# Antibody replacements against phage baseplate assembly protein V

A loop leucine, contacted by both chains of the starting antibody Fv, marked the site on phage baseplate assembly protein V from Pseudomonadota. All structures and binding effects here were model predictions, not experimental findings.

Target sequence: MSAAPFFGKYRGTVVNNIDPLQIGRIQAMVPDVAGLIPSSWAMPCVPVAGINMGVFTVPPIGAGVWMEFERGDPDYPIWVGGYWGSAAETPLLAHAVPPGL

Starting Fv: VH: EVKLVESGGGLVKPGGSLKLSCAASGFDFLASASSWVRQTPEKRLEWVATIFPGNDAAYSLDSVKGRFTFFRDNARNTLYLQMSSLRSEDTAMYFCSRKDFATFDTYWGQGTLVTVSS VL: DVLMTQTPLSLPVGLGDQASISCRSSQSLVFGNFPNNLEWYLQKPGQSPKLLIYKASNRASGVPDRFSGSGSGTDFTLKISRVEAEDLGVYYCFQTLHTPSTFGGGTKLEIK

Computed backbone of the complex, before any changes:
């Protein structure tokens, strides 16, 4: 490697989710790794995948994502899950009080 | 038409507080990185902070951490900078700036002047 | 923090002349497959800065082709092939790789 490895999870923000290869890749801003530049296309880490089988979800632009790097190499990013930046971003039903009393 | 308008600048004594606003129109706040950049009286530019959509934490200069708080109101498409414990070195024209992730188009407001003096 | 050094500080030119502005960084602006993480801005008198060049050599939308950027690693150059009156102002380089992101000290392009 020509640079220090980046192990563990890093916070990212999705900036491009139109993967020309159509395999669920995204680009993210990962400031703790690379200042103000977008990442390479990050491979999805999905719960399951196989030939014509699996979970295919793509986070929207602006979504928080957890980023990892294959063997710590910043040229090979993986997006591995989402996060919310505040309570206001969470689904409304996560905070719902049961109706109709 | 994309437009950014800063406001809230003024004269304040050291140790004082100000709240700056940056109102945006003509583009999607969630599709952009938002930054505060200041220009000193000597015309030097200094990046202060960047706030990304989907992330409450701002990436900022160490010298403003604990003194400046950055937040946004997505419904009003407005970015805020709450300044406290102001020092003379914080005297500058404060610009907000937004960069479109898809096109790299970058937009700046006109700036709002903050003067910190006795 | 990454120090960005611009030369010259002031550049007097005649209209129609070529202008060349240098920017050097104290650390490499290469990151993996993303070389040249540098931007150029122009601030005209009484205005806010405007992006001219991103990734060292790409012209921003609406920027005339007389502007060209070059360089890599730590050494970068902005050239204006034929200076027009609208090109006058202060030019800043800006590195986007290392947090905190930092500007150069500026180069004032002015009439001879």
């Amino acid at each position: 490697m020509s640079a220090a490895p980046f192990f563990g999870k890093y916070r990212g923000t999705v900036v491009n989710n139109i993967d020309p290869l159509q395999i669920g890749r995204i680009q993210a801003m990962v400031p703790d790794v690379a200042g103000l530049i977008p990442s390479s296309w990050a491979m999805p880490c999905v719960p399951v995948a196989g030939i014509n089988m699996g979970v295919f979800t793509v986070p929207p632009i602006g979504a928080g994502v957890w980023m990892e790097f294959e063997r710590g190499d910043p040229d090979y990013p993986i997006w591995v899950g989402g996060y919310w930046g505040s309570a206001a971003e969470t689904p409304l039903l996560a905070h719902a009080v049961p109706p109709g009393l | 038409e994309v437009k950014l308008v800063e406001s809230g600048g003024g004269l304040v004594k050291p140790g004082g507080s100000l709240k700056l606003s940056c109102a945006a129109s003509g583009f999607d706040f969630l599709a952009s990185a938002s930054s505060w950049v200041r220009q000193t009286p000597e015309k030097r530019l200094e990046w202060v902070a960047t706030i990304f959509p989907g992330n409450d934490a701002a990436y900022s200069l160490d010298s403003v951490k604990g003194r400046f708080t950055f937040f946004r109101d997505n419904a009003r498409n407005t970015l805020y900078l709450q300044m406290s414990s102001l020092r003379s070195e914080d005297t500058a024209m404060y610009f907000c700036s937004r960069k479109d992730f898809a096109t790299f188009d970058t937009y700046w407001g006109q700036g709002t002047l903050v003067t910190v003096s006795s | 923090d990454v120090l960005m050094t611009q030369t010259p500080l002031s550049l007097p030119v005649g209209l129609g002349d070529q202008a060349s502005i240098s920017c050097r960084s104290s650390q490499s602006l290469v990151f993996g497959n993303f070389p040249n993480n540098l931007e150029w801005y122009l601030q005209k008198p009484g205005q806010s800065p405007k992006l001219l060049i991103y990734k060292a050599s790409n012209r921003a939308s609406g920027v005339p082709d007389r502007f060209s950027g070059s360089g890599s690693g730590t050494d970068f150059t902005l050239k204006i092939s034929r200076v027009e009156a609208e090109d006058l102002g202060v030019y800043y380089c800006f590195q986007t790789l290392h947090t905190p992101s930092t500007f150069g000290g500026g180069t004032k392009l002015e009439i001879k």

H: and L: mark heavy- and light-chain residues, numbered sequentially along each chain; unprefixed residues belong to the target. Each trial modified the best design so far, called the incumbent.

## H:F52Y + L:L97F

H:F52Y + L:L97F yielded a binder predicted to grip far less firmly than the incumbent, and it was dropped. In CDR-H2, H:F52 had rested against T13, M29 and P31, while L:L97 in CDR-L3 had met A34 and hydrogen-bonded to the G35 backbone. No reliable pose remained; either larger side chain may have crowded the interface.

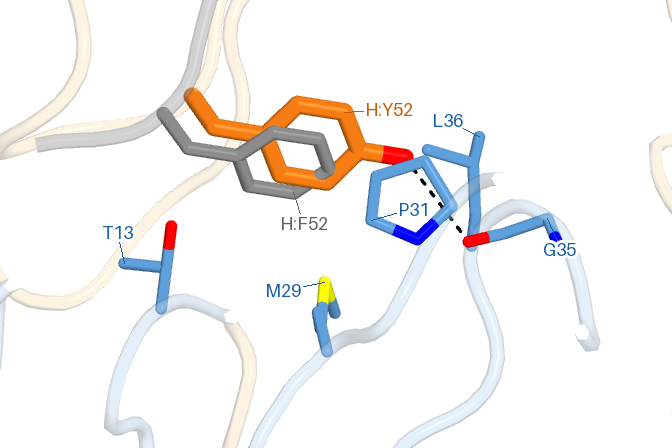
H:F52Y near T13, M29 and P31, with the old side chain gray, the new one orange and target residues blue. Throughout, dashed lines are the polar contacts of just the one model drawn; some don't hold up in repeat predictions, and the text doesn't count them.

## H:N55R + L:N33S

The modeled complex suggested that H:N55R + L:N33S tightened binding, and both were kept. The CDR-H2 arginine preserved the hydrogen bond to Y83 and reached T13 and the E89 backbone, despite lying near positively charged R11. The CDR-L1 serine retained a backbone hydrogen bond to D75 and added a side-chain bond. Either could have helped.

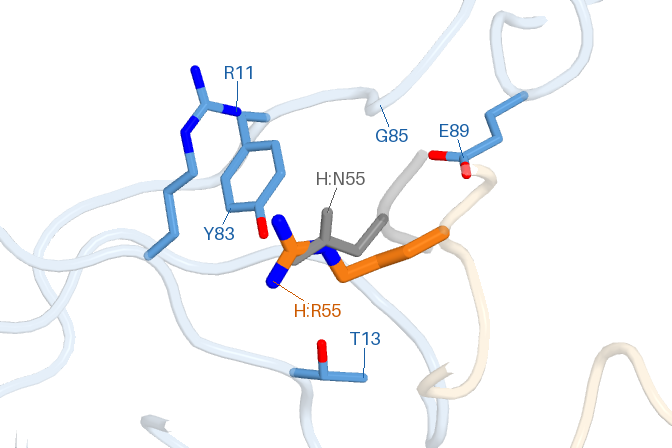
H:N55R with R11, T13, Y83 and E89.

## H:F52V + L:F31D

H:F52V + L:F31D probably caused a large loss in affinity and was discarded. No dependable pose emerged. Valine shortened the side chain facing T13, M29 and P31, while aspartate put a charge where a CDR-L1 ring had nestled among F6, V33, A34 and P74, plausibly a poor fit for that nonpolar patch.

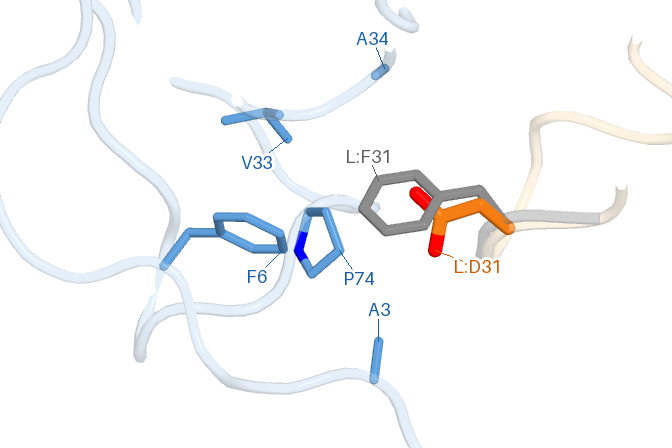
L:F31D with F6, V33, A34 and P74.

## H:D56K

Judged against the incumbent, H:D56K conferred diminished predicted binding and was rejected. The CDR-H2 aspartate had hydrogen-bonded to S86, although it sat near the similarly charged E89. Lysine only grazed A88 and E89, so the charge reversal apparently sacrificed a bond without forming a salt bridge.

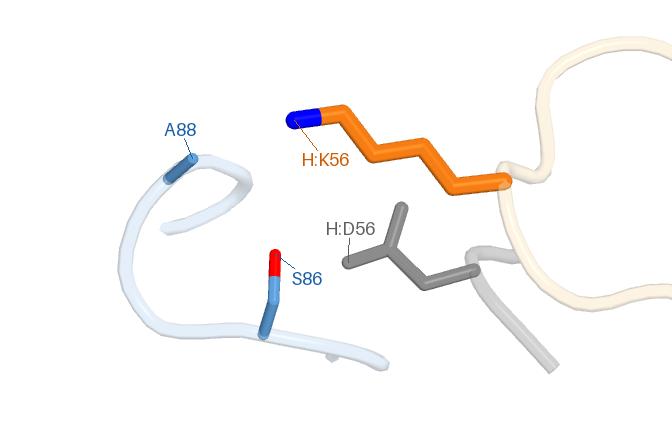
H:D56K beside S86 and A88.

## L:T99L

L:T99L appeared to improve binding in the model and joined the incumbent. Threonine in CDR-L3 had only skimmed P31 and G35, whereas leucine settled against both and L36. L:F31 also picked up I37. The longer hydrocarbon side chain probably covered this nonpolar surface better.

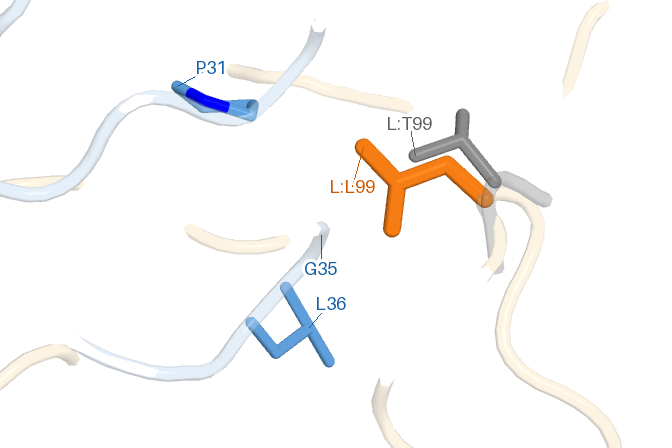
L:T99L with P31, G35 and L36.

## H:Y59T + H:F101I + L:G32A + L:T96V

In this binder, H:Y59T + H:F101I + L:G32A + L:T96V left predicted binding about the same, and none was kept. H:T59 lost P31, and H:I101 in CDR-H3 held V15 but traded M29 for P38. L:A32 stayed peripheral. L:V96 preserved the backbone hydrogen bond to L36, which needs no particular side chain.

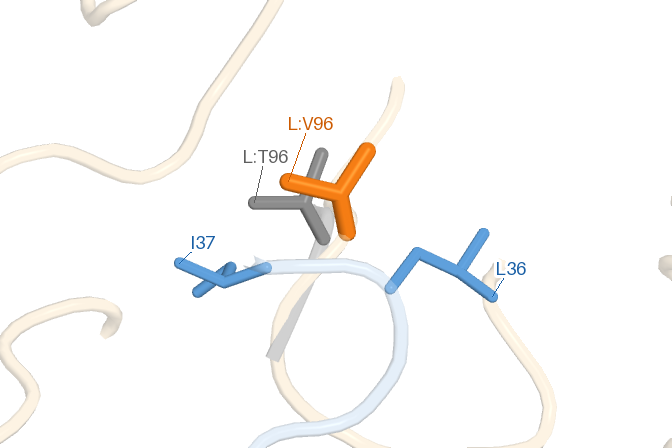
L:T96V beside L36 and I37.

## H:R55K + H:F101Y

H:R55K + H:F101Y yielded a binder expected to grip about as firmly as the incumbent, which stayed. Lysine lay against T13, as arginine did in this comparison. Tyrosine retained V15 and M29 and added P38. These conservative replacements brought extra contact without an evident net benefit.

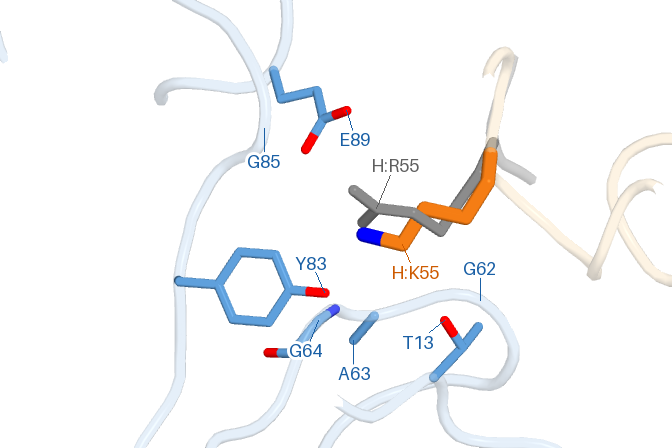
H:R55K with T13, G62, Y83 and E89.

## H:A57D + H:A102T + L:F34L + L:N37Y

The model suggested that H:A57D + H:A102T + L:F34L + L:N37Y tightened binding, and all were carried forward. Neither heavy-chain position touched the target consistently, before or after. In CDR-L1, L:L34 added S39 to the S40 contact, and L:Y37 extended from I37 to P38. An aromatic ring suits a proline neighbor, though no replacement was isolated.

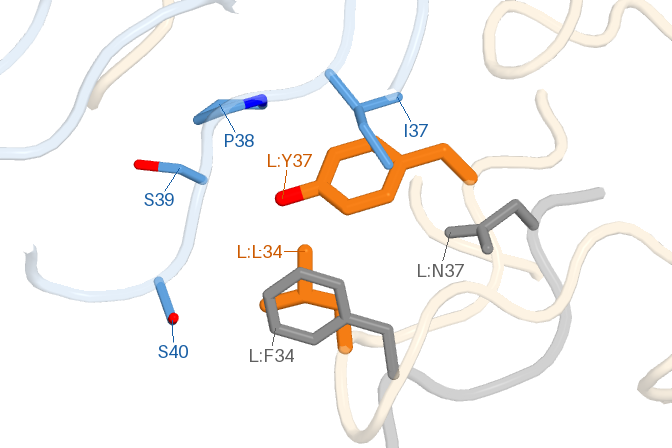
L:F34L + L:N37Y along I37, P38, S39 and S40.

## H:F52L + H:F101Y + L:T96A + L:S101P

H:F52L + H:F101Y + L:T96A + L:S101P brought a predicted gain in affinity and became the incumbent. H:L52 kept T13 and M29 but released P31 and L36, while H:Y101 spanned V15, M29 and P38. L:A96 added nonpolar contact to its L36 backbone bond; L:P101, like serine, only brushed L36.

Nearby, H:P53 reached V15, and H:R55 gained a G62 backbone hydrogen bond and an E89 salt bridge. The smaller H:L52 may have let CDR-H2 settle, but the credit could not be divided.

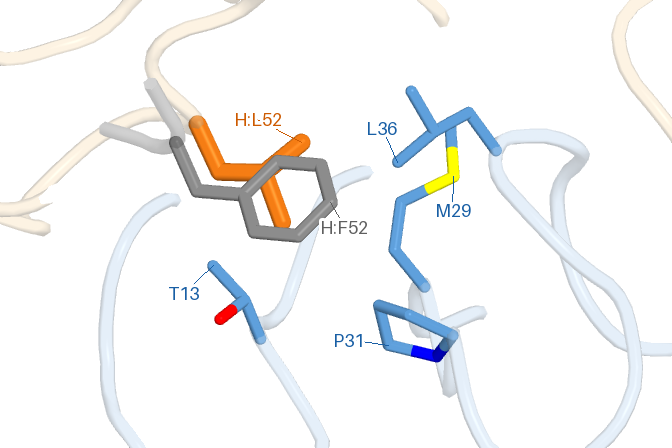
H:F52L with T13, M29, P31 and L36.

## H:Y59I + H:Y101R

Against the incumbent, H:Y59I + H:Y101R conferred weaker modeled binding and was dropped. H:I59 still met P31. H:R101 bonded to the V15 backbone and touched V15 and I61, but abandoned M29 and P38. CDR-H2 also lost G62. The new polar bond seemingly did not repay the lost packing.

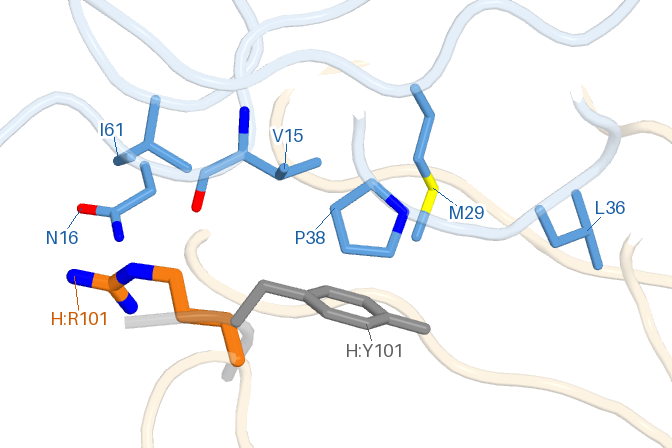
H:Y101R with V15, M29, P38 and I61.

## H:F104Y

H:F104Y appeared to have little effect on predicted binding and was not kept. Both rings made only glancing contact with P38 from CDR-H3, presumably leaving the added hydroxyl little to do.

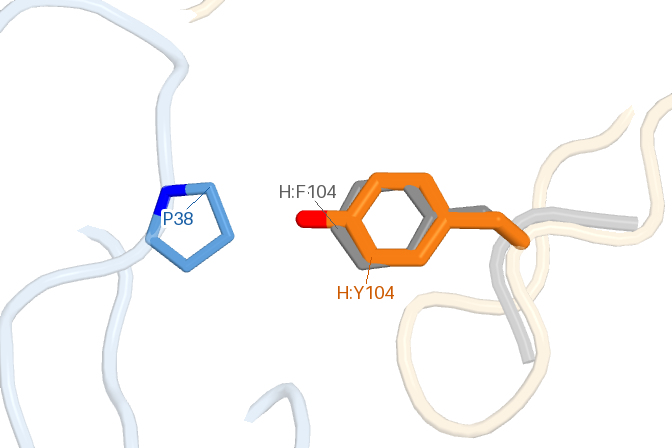
H:F104Y beside P38.

## H:A33V + H:F104Q

In this binder, H:A33V + H:F104Q did not appreciably alter computed binding, so the incumbent stood. Valine in CDR-H1 reached V15 and M29, where alanine had no consistent contact, and glutamine gave up the faint P38 contact. H:Y101 gained a backbone hydrogen bond to N16. The contacts did not explain why no gain followed.

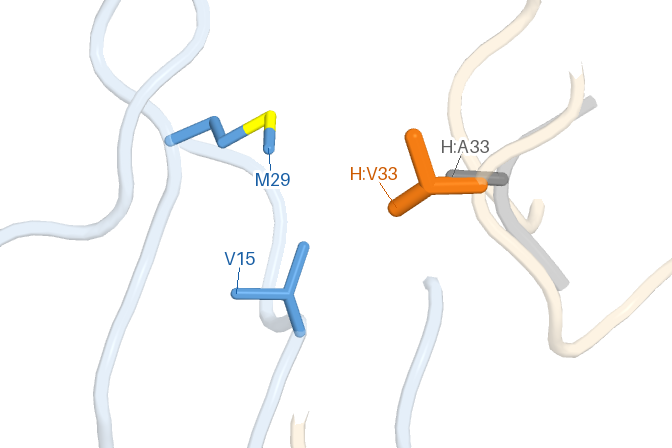
H:A33V with V15 and M29.

## H:R55T + L:F31L + L:A96G + L:P101K

H:R55T + L:F31L + L:A96G + L:P101K yielded a far weaker predicted grip and was discarded. No trustworthy pose survived. The set removed the arginine linking G62, Y83 and E89, the ring beside F6 and the methyl against L36, while adding a charge near L36. Several losses may have compounded.

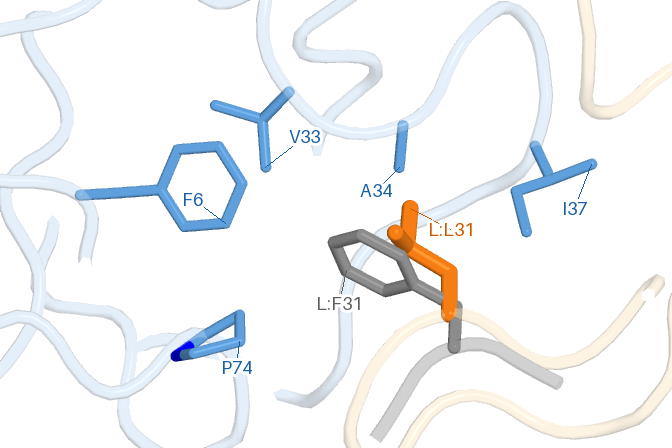
L:F31L, overlaid on the earlier design's pose, with F6, V33, A34 and P74.

## H:Y101R + L:G32P + L:S33N + L:Y37L

The modeled complex suggested that H:Y101R + L:G32P + L:S33N + L:Y37L greatly loosened binding, and the set was rejected. H:R101 lost M29 and P38 and scarcely reached V15. L:P32 gained P74 and L:N33 bonded to the D75 backbone, but L:L37 retained only I37. Uncovering P38 from both chains was a plausible cause.

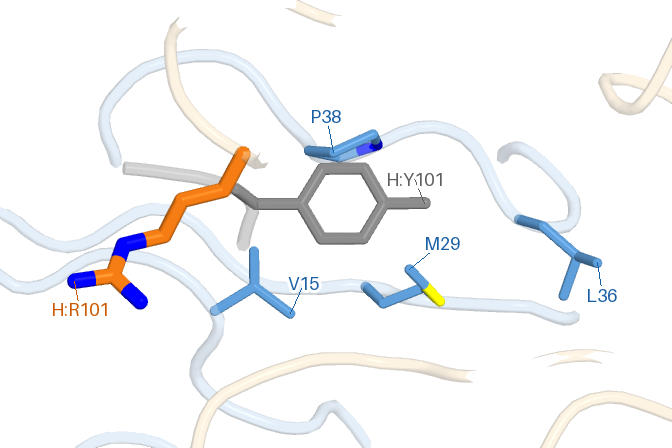
H:Y101R with V15, M29, L36 and P38.

## H:R55A + H:T102R + L:S33R + L:L97G

H:R55A + H:T102R + L:S33R + L:L97G probably lost affinity and was not adopted. H:A55 surrendered all the arginine's contacts. L:G97 kept the G35 backbone bond but lost A34 and I37, and L:F31 shifted from F6 and V33 toward I37. H:R102 still met N16, and L:R33 newly bonded to Y76, evidently too little to compensate.

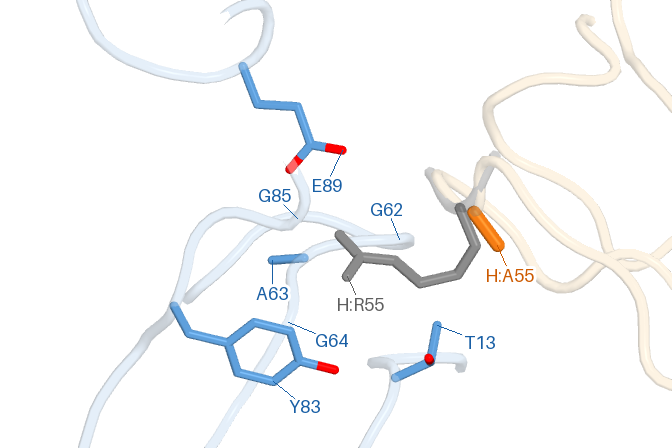
H:R55A with T13, G62, Y83 and E89.

## H:L52R + L:L97V

Compared with the incumbent, H:L52R + L:L97V conferred sharply diminished predicted binding and was dropped. The model found no convincing pose. Arginine put a long, charged side chain where leucine had met T13 and M29, and valine shortened the reach toward A34 and I37. Either could have been responsible.

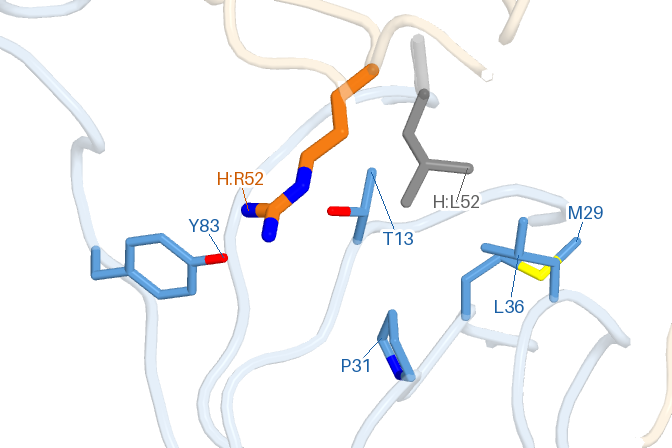
H:L52R, overlaid on the earlier design's pose, with T13, M29, P31 and L36.

## The resulting design and what the target favored

The best design came from trial 9, with a confidently modeled interface and far better predicted binding than the start. It carried H:F52L + H:N55R + H:A57D + H:F101Y + H:A102T and L:N33S + L:F34L + L:N37Y + L:T96A + L:L97 unchanged, together with L:T99L + L:S101P.

Final Fv: VH: EVKLVESGGGLVKPGGSLKLSCAASGFDFLASASSWVRQTPEKRLEWVATILPGRDDAYSLDSVKGRFTFFRDNARNTLYLQMSSLRSEDTAMYFCSRKDYTTFDTYWGQGTLVTVSS VL: DVLMTQTPLSLPVGLGDQASISCRSSQSLVFGSLPNYLEWYLQKPGQSPKLLIYKASNRASGVPDRFSGSGSGTDFTLKISRVEAEDLGVYYCFQALHLPPTFGGGTKLEIK

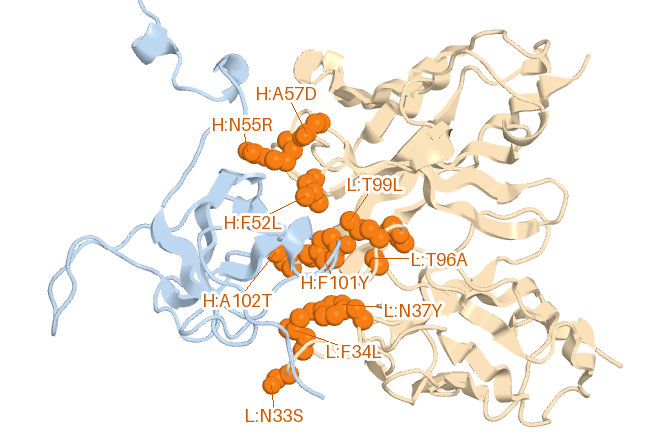
The whole final complex, with the target pale blue, the binder pale orange and side chains differing from the start as orange spheres.

The predictions favored nonpolar coverage of the loop from A34 to P38, with backbone hydrogen bonds from L:A96 and L:L97. Leucine in place of L:T99, facing G35 and L36, was the only gain isolated. Grouped trials supported L:L97 against A34 and I37, L:F31 beside F6, and L:Y37 over P38. The strand surface at T13, V15 and M29 suited leucine or phenylalanine at H:52 and an uncharged, bulky residue such as H:Y101. At the polar edges, the models favored H:R55 reaching G62, Y83 and E89, H:D56 over lysine, and L:S33 bonding to D75.

The predictions argued against charges at H:52, H:101 or L:31, and against shortening H:55 or L:97, although these replacements were only tried alongside others.